The site on (R)-specific enoyl-CoA hydratase from Planococcaceae posed a problem of mixed chemistry. Its leucines and isoleucine lay among charged and polar residues, so a binder had to cover greasy surface without stranding groups that need water or a hydrogen-bond partner.

Target sequence: MLLSKDYRLGKSFEELEVGASLQITENIEDKDLLLYLGLTNDSNPLYIQHEYAALTKYEKPIVPAIMLNGIVTSAISKYLPGPGSYVSAIQLNYPTPMYHNETLQMHLQIISKREDTRDIIIRIEGKNQSEEVVIYGDVTVLPPTKLV

Starting minibinder, 94 residues: NRTYDWFRYAKRELFAEFFELIDYIRENDDDLEDKADEAEDKIDELENEIQDTLDDAENGDADEWDVTVEVLQLTRQAIIILLVLIAAYFAHDN

In silico complex, binder last:
Amino acid sequence: MLLSKDYRLGKSFEELEVGASLQITENIEDKDLLLYLGLTNDSNPLYIQHEYAALTKYEKPIVPAIMLNGIVTSAISKYLPGPGSYVSAIQLNYPTPMYHNETLQMHLQIISKREDTRDIIIRIEGKNQSEEVVIYGDVTVLPPTKLV
Amino acid sequence: NRTYDWFRYAKRELFAEFFELIDYIRENDDDLEDKADEAEDKIDELENEIQDTLDDAENGDADEWDVTVEVLQLTRQAIIILLVLIAAYFAHDN
């Protein structure tokens, strides 16, 4: 949906259940990478300069790891719990680099609900098209408060 | 040059999306037509500057780092112009 002016509200803490999960697939396209690098003014040669990257152990330019975080937090904001979610902590690791034009398969699953703080822990695992793990870890999320 | 070819490809697709979004705003808010036109003109000029930068680099002894910095800065300027237009669209009670 392009530029909707309506808002939606995701699931409240009470509506969420441990084990609830989401699978998403994202292609990382060159235009998305250019948008990110331009927005952040990040000119790291490892992300874009083919001659430089060819001299490194990576052999060709890689996708900035933080772009994968954006895919994770976007999924949280859109779907699980959905709009109004507040991401309060991120602990993610990037064991294998993701290369340009690869496909990301991301799995998100609620592994914990904490009554004292009324937040949830979402476990993340993302793999490339070769089944290599490119991102994993946990994200702490405060679900939206149900409007009465 | 693979880096410059990558920029040409990525820029073409990204800026096409910028223009589609500007068109959407123009079509959905008559009061923003002048602002959408101004944003479109500025973004088109920036795209042409990126193209010229890449073309000049291909024909010369340009430092790839300097070209990369320039292209990203021009891209950032276009993003900011678009974000200002988007902000006006959501702020306009229509």

The binder's first helix met the target's Asp30, Lys31, Leu34, Leu35 and His50, while its third helix lay against the target's Leu37 to Leu39. Both also reached the target's Leu3. Each variant was compared with the parent, meaning the best design up to that point. All structures and binding outcomes here came from computation, and none was measured.

## Variant 1

T3Q, W6K and Y89L together lowered predicted affinity. In the parent, Thr3 hydrogen-bonded to target His50, Trp6 hydrogen-bonded to target Asp30 and His100 while covering nearby hydrophobic residues, and Tyr89 rested on target Leu3 and Lys5. The variant could not be placed reliably, so which loss mattered was unclear. The starting design remained the parent.

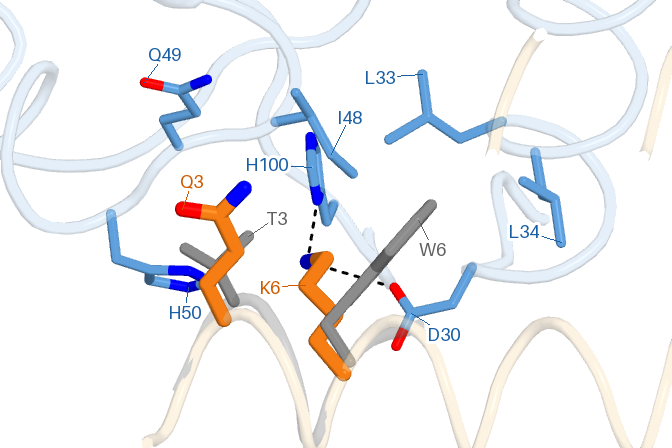
W6K and T3Q near target Asp30, Leu34, His50 and His100, with old side chains in gray, new ones in orange and target residues in blue. The close-ups each come from a single predicted structure, whose polar contacts are dashed; the text counts only contacts that most of the models share.

## Variant 2

With T3S and Y24H, the design ranked lower and was dropped. Serine kept the hydroxyl of binder Thr3 but lacked its methyl group, and histidine offered a more polar ring where binder Tyr24 had touched target Leu3. Reduced nonpolar contact was a plausible cause, though no dependable structure was available to check it.

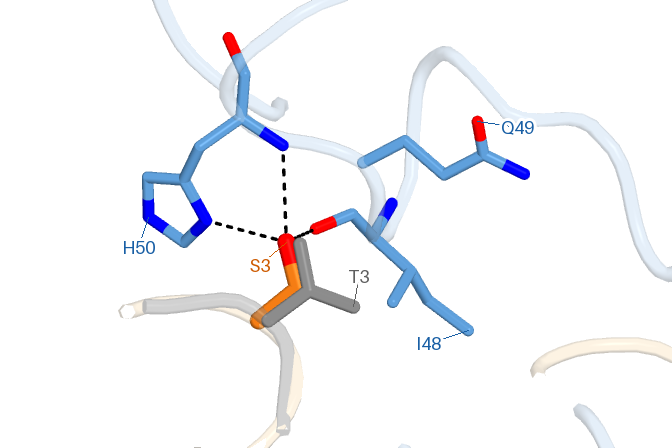
T3S beside target Ile48, Gln49 and His50.

## Variant 3

L72I and F90W left computed binding about level, and the parent was retained. Binder Ile72 reached target Leu37 and Ser43, as leucine had. The bulkier Trp90 only grazed target Leu3, whereas Phe90 had covered both Leu3 and Lys5. New hydrogen bonds elsewhere, to target Gln49 and the Gly38 backbone, may have offset the lost packing.

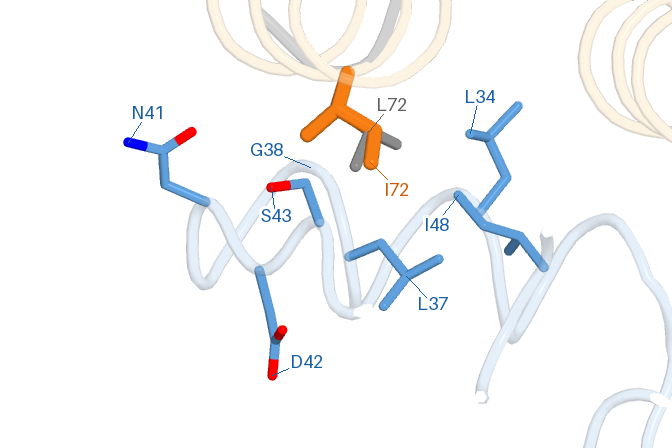
L72I among target Leu34, Leu37, Gly38 and Ser43.

## Variant 4

V84A, F90Y and H92S increased predicted affinity. Binder Tyr90 preserved the ring contacts with target Leu3 and Lys5 and added a hydrogen bond to the target's Ser4 backbone, while binder Tyr89 gained one to the target's Leu3 backbone. Binder Ser92 kept a main-chain bond to target Lys5, and position 84 made no lasting contact with either side chain. Better pairing with this target loop was a likely explanation, although no replacement was isolated. All three were carried forward.

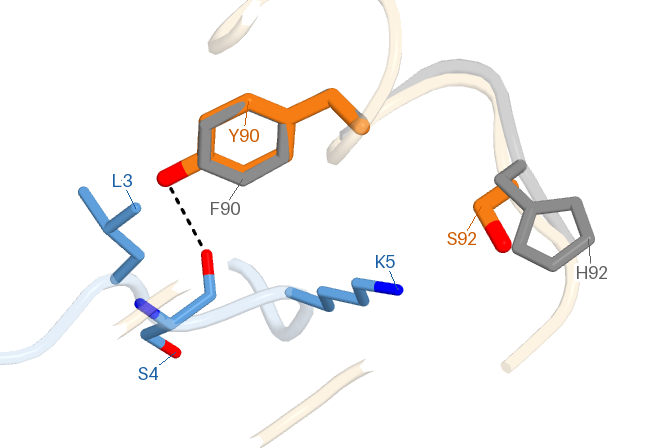
F90Y and H92S alongside target Leu3, Ser4 and Lys5.

## Variant 5

After Y9Q, E17K and L72R, computed binding went down sharply, and the parent stayed. No trustworthy pose emerged, but the old contacts suggested reasons. Binder Glu17 had formed a salt bridge with target Lys31, which a lysine would be expected to repel. Arginine put a long, charged side chain where binder Leu72 had met target Leu37, and glutamine removed the ring lying on target Asp30.

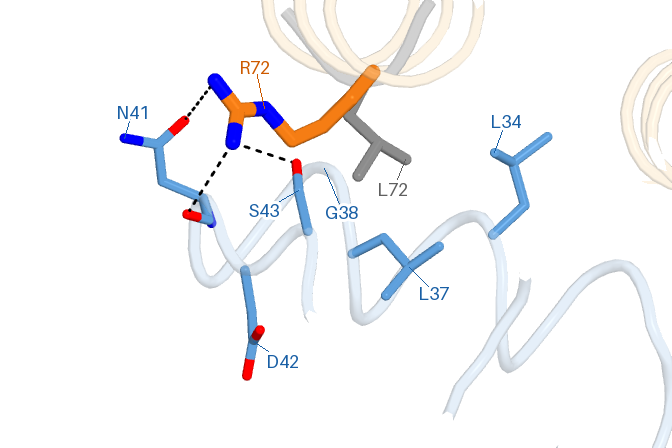
L72R near target Leu37, Gly38, Asp42 and Ser43.

## Variant 6

Y24F and W65Q were predicted to stabilize the complex. Binder Phe24 kept tyrosine's contacts with target Leu2 and Leu3 and also reached Met1, a nonpolar setting suited to a plain ring. Binder Gln65 exchanged tryptophan's packing on target Pro45 for hydrogen bonds to target Ser43 and Gln49. Either change could have outweighed the accompanying losses, which included the bond from binder Trp6 to target His100. This variant became the parent.

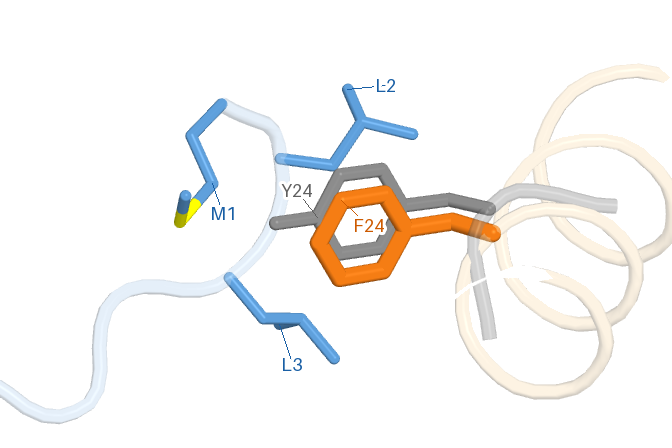
Y24F beside target Met1, Leu2 and Leu3.

## Variant 7

The variant carrying L21K and T68L ranked far lower and was discarded. Binder Leu21 had nestled against target Leu2 and Leu3, where burying a lysine's charge would probably be costly. Binder Thr68 had only brushed target Ser43, Ile48 and Gln49, and leucine may have fitted poorly there. The pose was too uncertain to separate these possibilities.

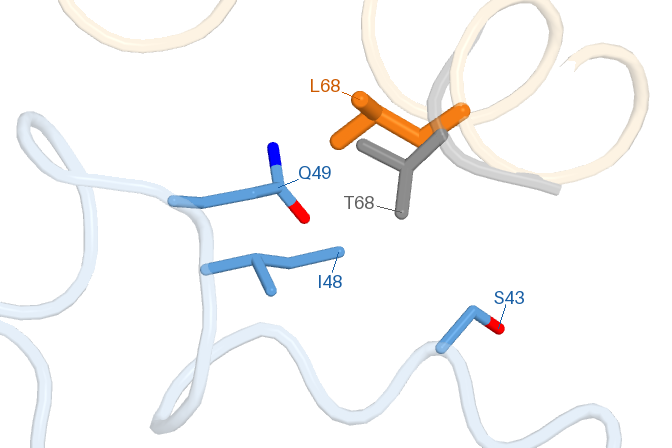
T68L near target Ser43, Ile48 and Gln49.

## Variant 8

R2K and F7Q were expected to reduce affinity greatly, and neither was kept. Binder Arg2 had packed against and hydrogen-bonded to target His50, and Phe7 had covered target Leu34 and Ile48. Neither new side chain held a steady contact. The binder's neighbouring Thr3 and Trp6 also lost hydrogen bonds, suggesting that the whole start of the first helix had loosened.

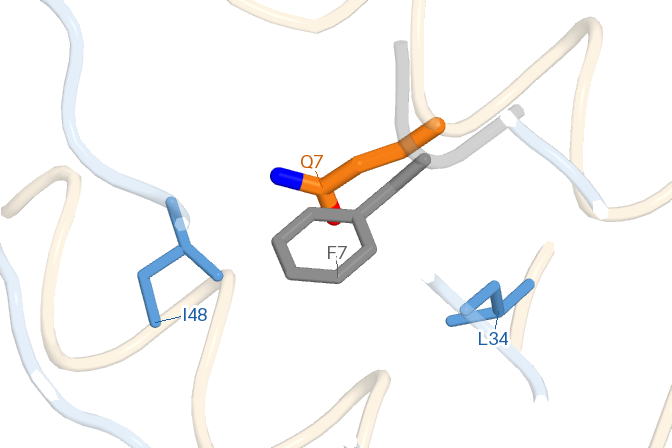
F7Q opposite target Leu34 and Ile48.

## Variant 9

Predicted affinity decreased with E13I and Y89H, so the parent stood. Binder Ile13 still lay against target Lys31, but His89 lost tyrosine's packing on target Leu3 and Lys5, along with its backbone hydrogen bond. Binder Leu21 also came away from target Leu2 and Leu3. The smaller, more polar ring may have been unable to hold that loop.

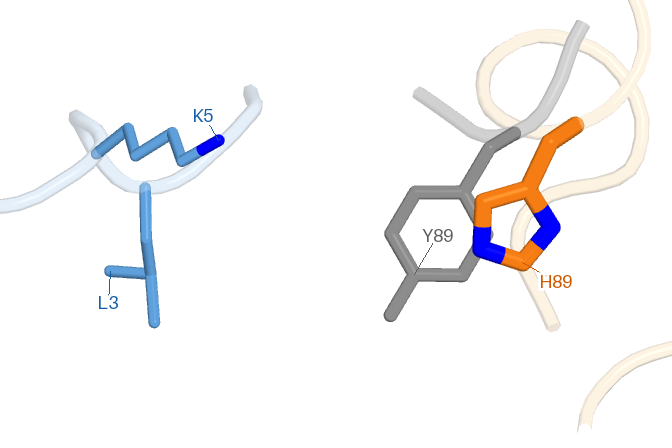
Y89H near target Leu3 and Lys5.

## Variant 10

W6K, E13A and Y89N were predicted to destabilize the complex severely and were rejected. Binder Lys6 formed a salt bridge with target Asp30 and a hydrogen bond to His100, but gave up tryptophan's coverage of target Leu33 and Leu34. Binder Ala13 still touched target Lys31, while Asn89 let go of target Leu3 and Lys5. The new polar contacts apparently could not repay the loss of two aromatic rings.

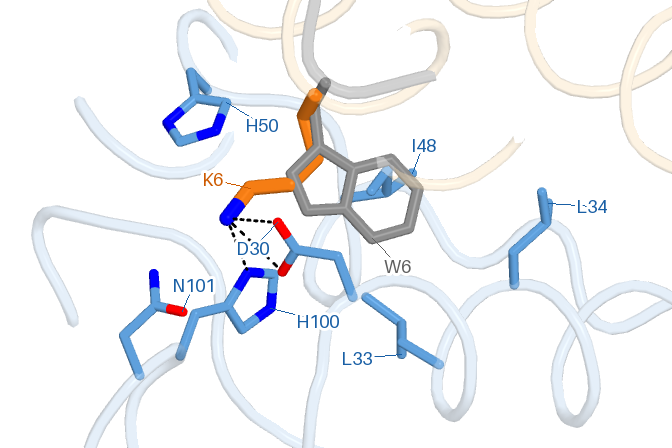
W6K among target Asp30, Leu33, Leu34, Ile48 and His100.

## Variant 11

T3Q, Y9K and L72H sent computed binding far down, leaving the parent in place. The original binder residues had met target His50, Asp30 and Leu37, respectively, and the variant had no reliable placement. Lysine near an aspartate might look attractive, but any such benefit failed to rescue a combination that also lengthened a hydrogen-bonding residue and made a packing residue polar.

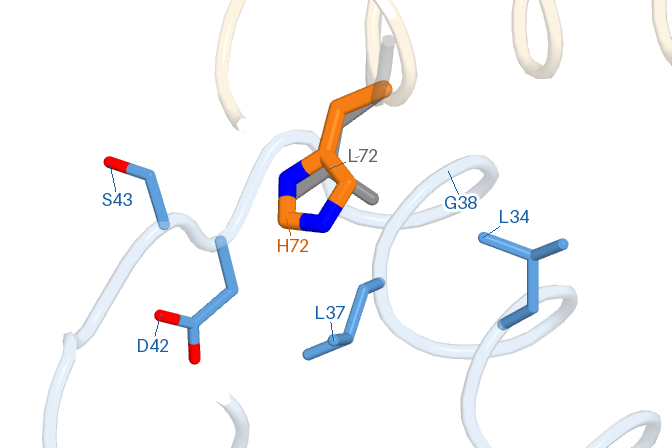
L72H near target Leu34, Leu37, Gly38 and Ser43.

## Variant 12

F7H with Q73S ranked lower and was set aside. Binder His7 barely reached target Ile48 and no longer covered Leu34, while Ser73 gave up only a glancing contact with target Asn41. As with glutamine earlier, a polar side chain at binder position 7 seemed a poor match for two aliphatic partners.

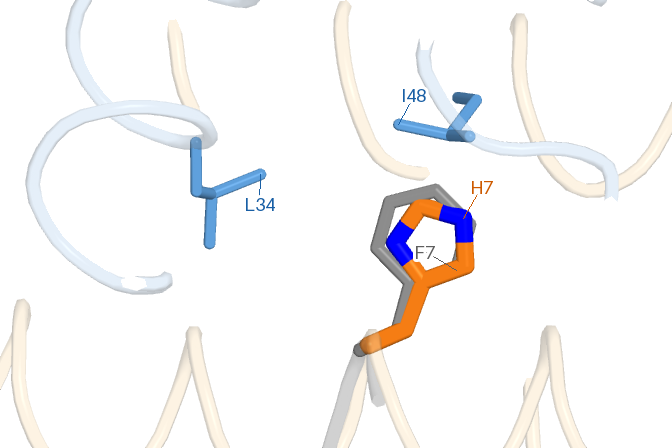
F7H opposite target Leu34 and Ile48.

## Variant 13

E17D and Y89F were expected to enhance affinity, and both entered the parent. Binder Asp17 retained the salt bridge to target Lys31, and Phe89 retained the packing on target Leu3 and Lys5 and the backbone bond to Lys5. The charge and the ring both survived, but these unchanged contacts did not explain the gain.

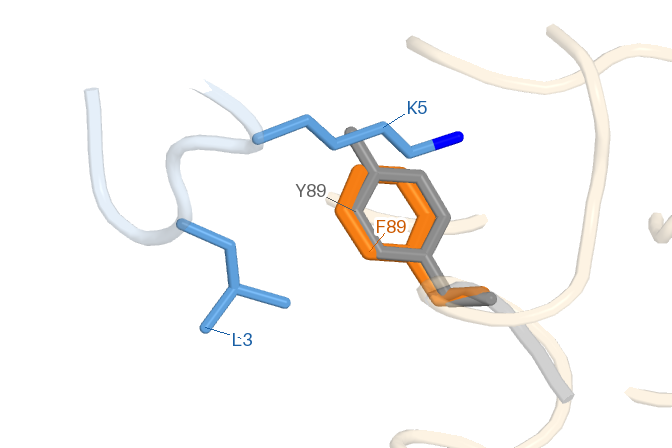
Y89F beside target Leu3 and Lys5.

## Variant 14

N48D and D63P made no appreciable difference to predicted affinity and were not adopted. Binder position 48 lay in the second helix and position 63 in a loop. Neither engaged the target steadily before or after replacement, which was consistent with the neutral result.

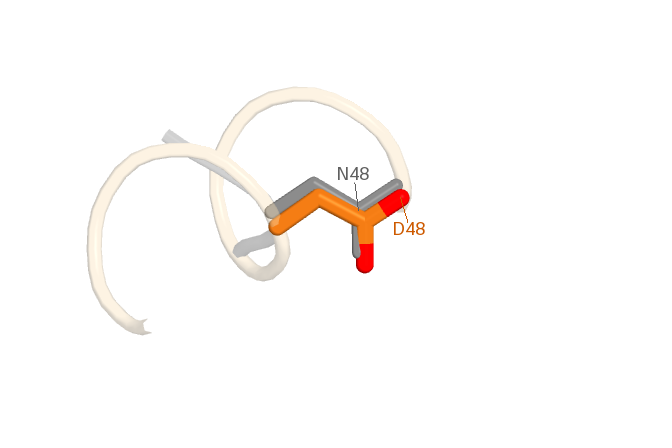
N48D on the binder, with no target residue close enough to be drawn.

## Variant 15

Computed binding went up with K42E, Q65R and T68V. Binder Val68 packed against target Ile48 and Gln49, whereas threonine had touched Ser43. Binder Arg65 lost glutamine's hydrogen bonds and only skimmed target Gln49, and position 42 stayed off the interface. Elsewhere, binder Thr3 and Glu64 gained hydrogen bonds to target His50 and Gln49, respectively. Valine, shaped like threonine but nonpolar, may have seated this region better, though its share could not be separated. All three replacements were kept.

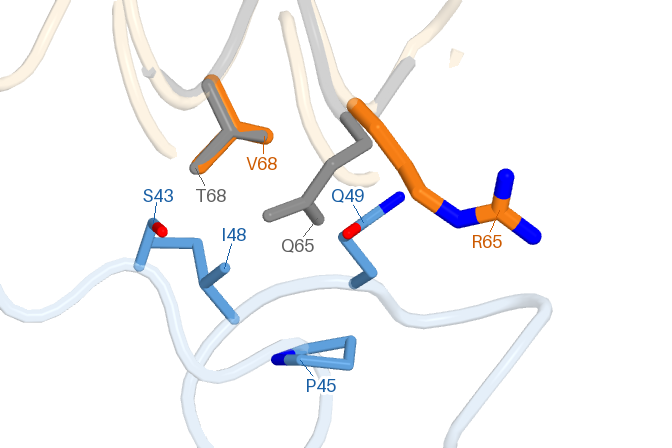
T68V and Q65R near target Ser43, Pro45, Ile48 and Gln49.

## Variant 16

T3S, A10V and F89Y caused a large decrease in predicted affinity and were not retained. Binder Ser3 lost both of threonine's hydrogen bonds to target His50, despite having a hydroxyl. Binder Val10 added contact with target Lys31, but its neighbour Tyr9 left target Asp30, possibly through crowding. Binder Tyr89 gained a hydrogen bond to the target's Leu3 backbone, so added contacts alone did not ensure a higher ranking.

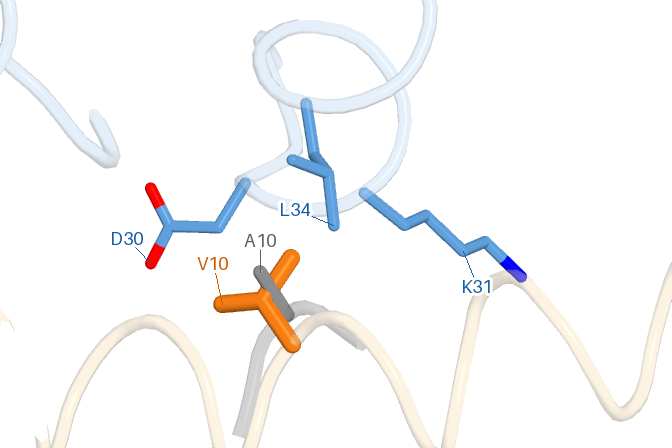
A10V beside target Asp30, Lys31 and Leu34.

## Variant 17

With R65Q, Q77G and Y90F, the design ranked far below the parent, which was kept. Binder Phe90 lost both the hydrogen bond to target Ser4 and the packing on Leu3 and Lys5, suggesting that tyrosine's hydroxyl had helped position the ring. Binder Gln65 did not recover its earlier hydrogen bonds. Position 77 made no steady target contact, but glycine could have weakened the binder's third helix.

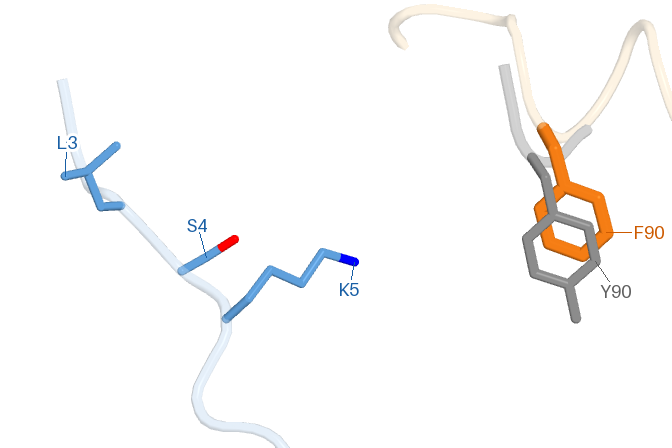
Y90F alongside target Leu3, Ser4 and Lys5.

## Variant 18

R2H and D93Q were predicted to destabilize the complex strongly and were dropped. Binder His2 still rested on target His50, and position 93 had no stable contact in either form. Binder Leu21 and Phe24 lost their packing against the target's N-terminal leucines, but the local contacts did not reveal why.

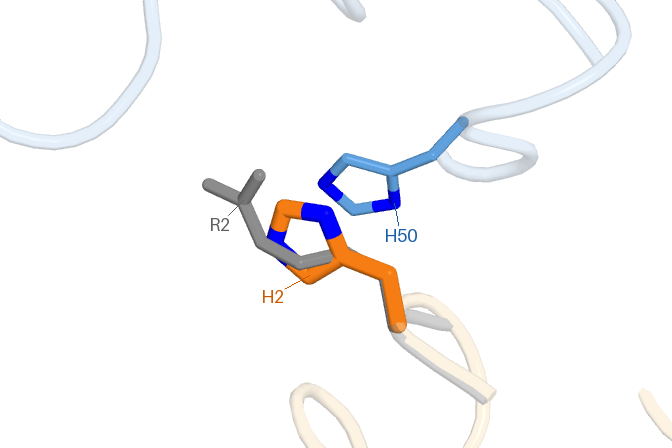
R2H beside target His50.

## The resulting design

Variant 15 was the best overall and ranked far above the start. It carried E17D, Y24F, K42E, W65R, T68V, V84A, Y89F, F90Y and H92S.

Final sequence: NRTYDWFRYAKRELFADFFELIDFIRENDDDLEDKADEAEDEIDELENEIQDTLDDAENGDADERDVVVEVLQLTRQAIIILLALIAAFYASDN

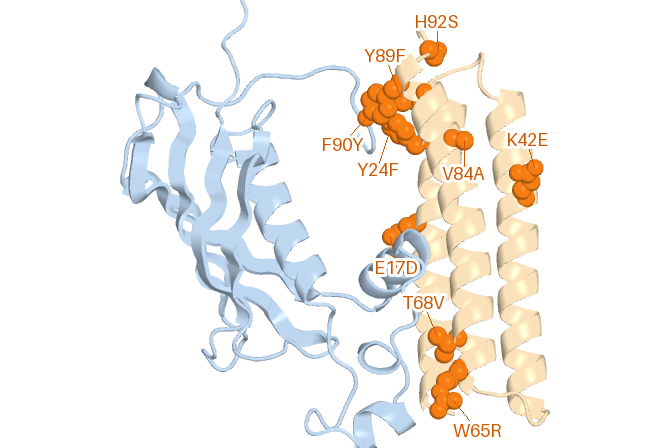
The whole final complex, with the target in pale blue, the binder in pale orange and side chains that differ from the start as orange spheres.

## What the predictions favored

Because replacements always came in groups, preferences at single positions remained inferences. Around the target's Leu34, Ile48 and His50, the predictions favored binder Trp6 and Phe7 for broad nonpolar coverage, Thr3 for hydrogen bonding, and retention of Arg2, Tyr9 and a small Ala10. They also favored an acidic residue at binder position 17 facing target Lys31, and aliphatic side chains in the third helix: valine at 68 and leucine or isoleucine at 72.

At the target's N-terminal loop, the preferred binder had hydrophobic Leu21 and Phe24, phenylalanine at 89, and a tyrosine at 90 that both packed and hydrogen-bonded to the target backbone. The changes to avoid, by these predictions, were polar or charged replacements at binder positions 6, 7, 21, 72 and 89, serine or glutamine at 3, a positive charge facing target Lys31, and possibly glycine within a helix.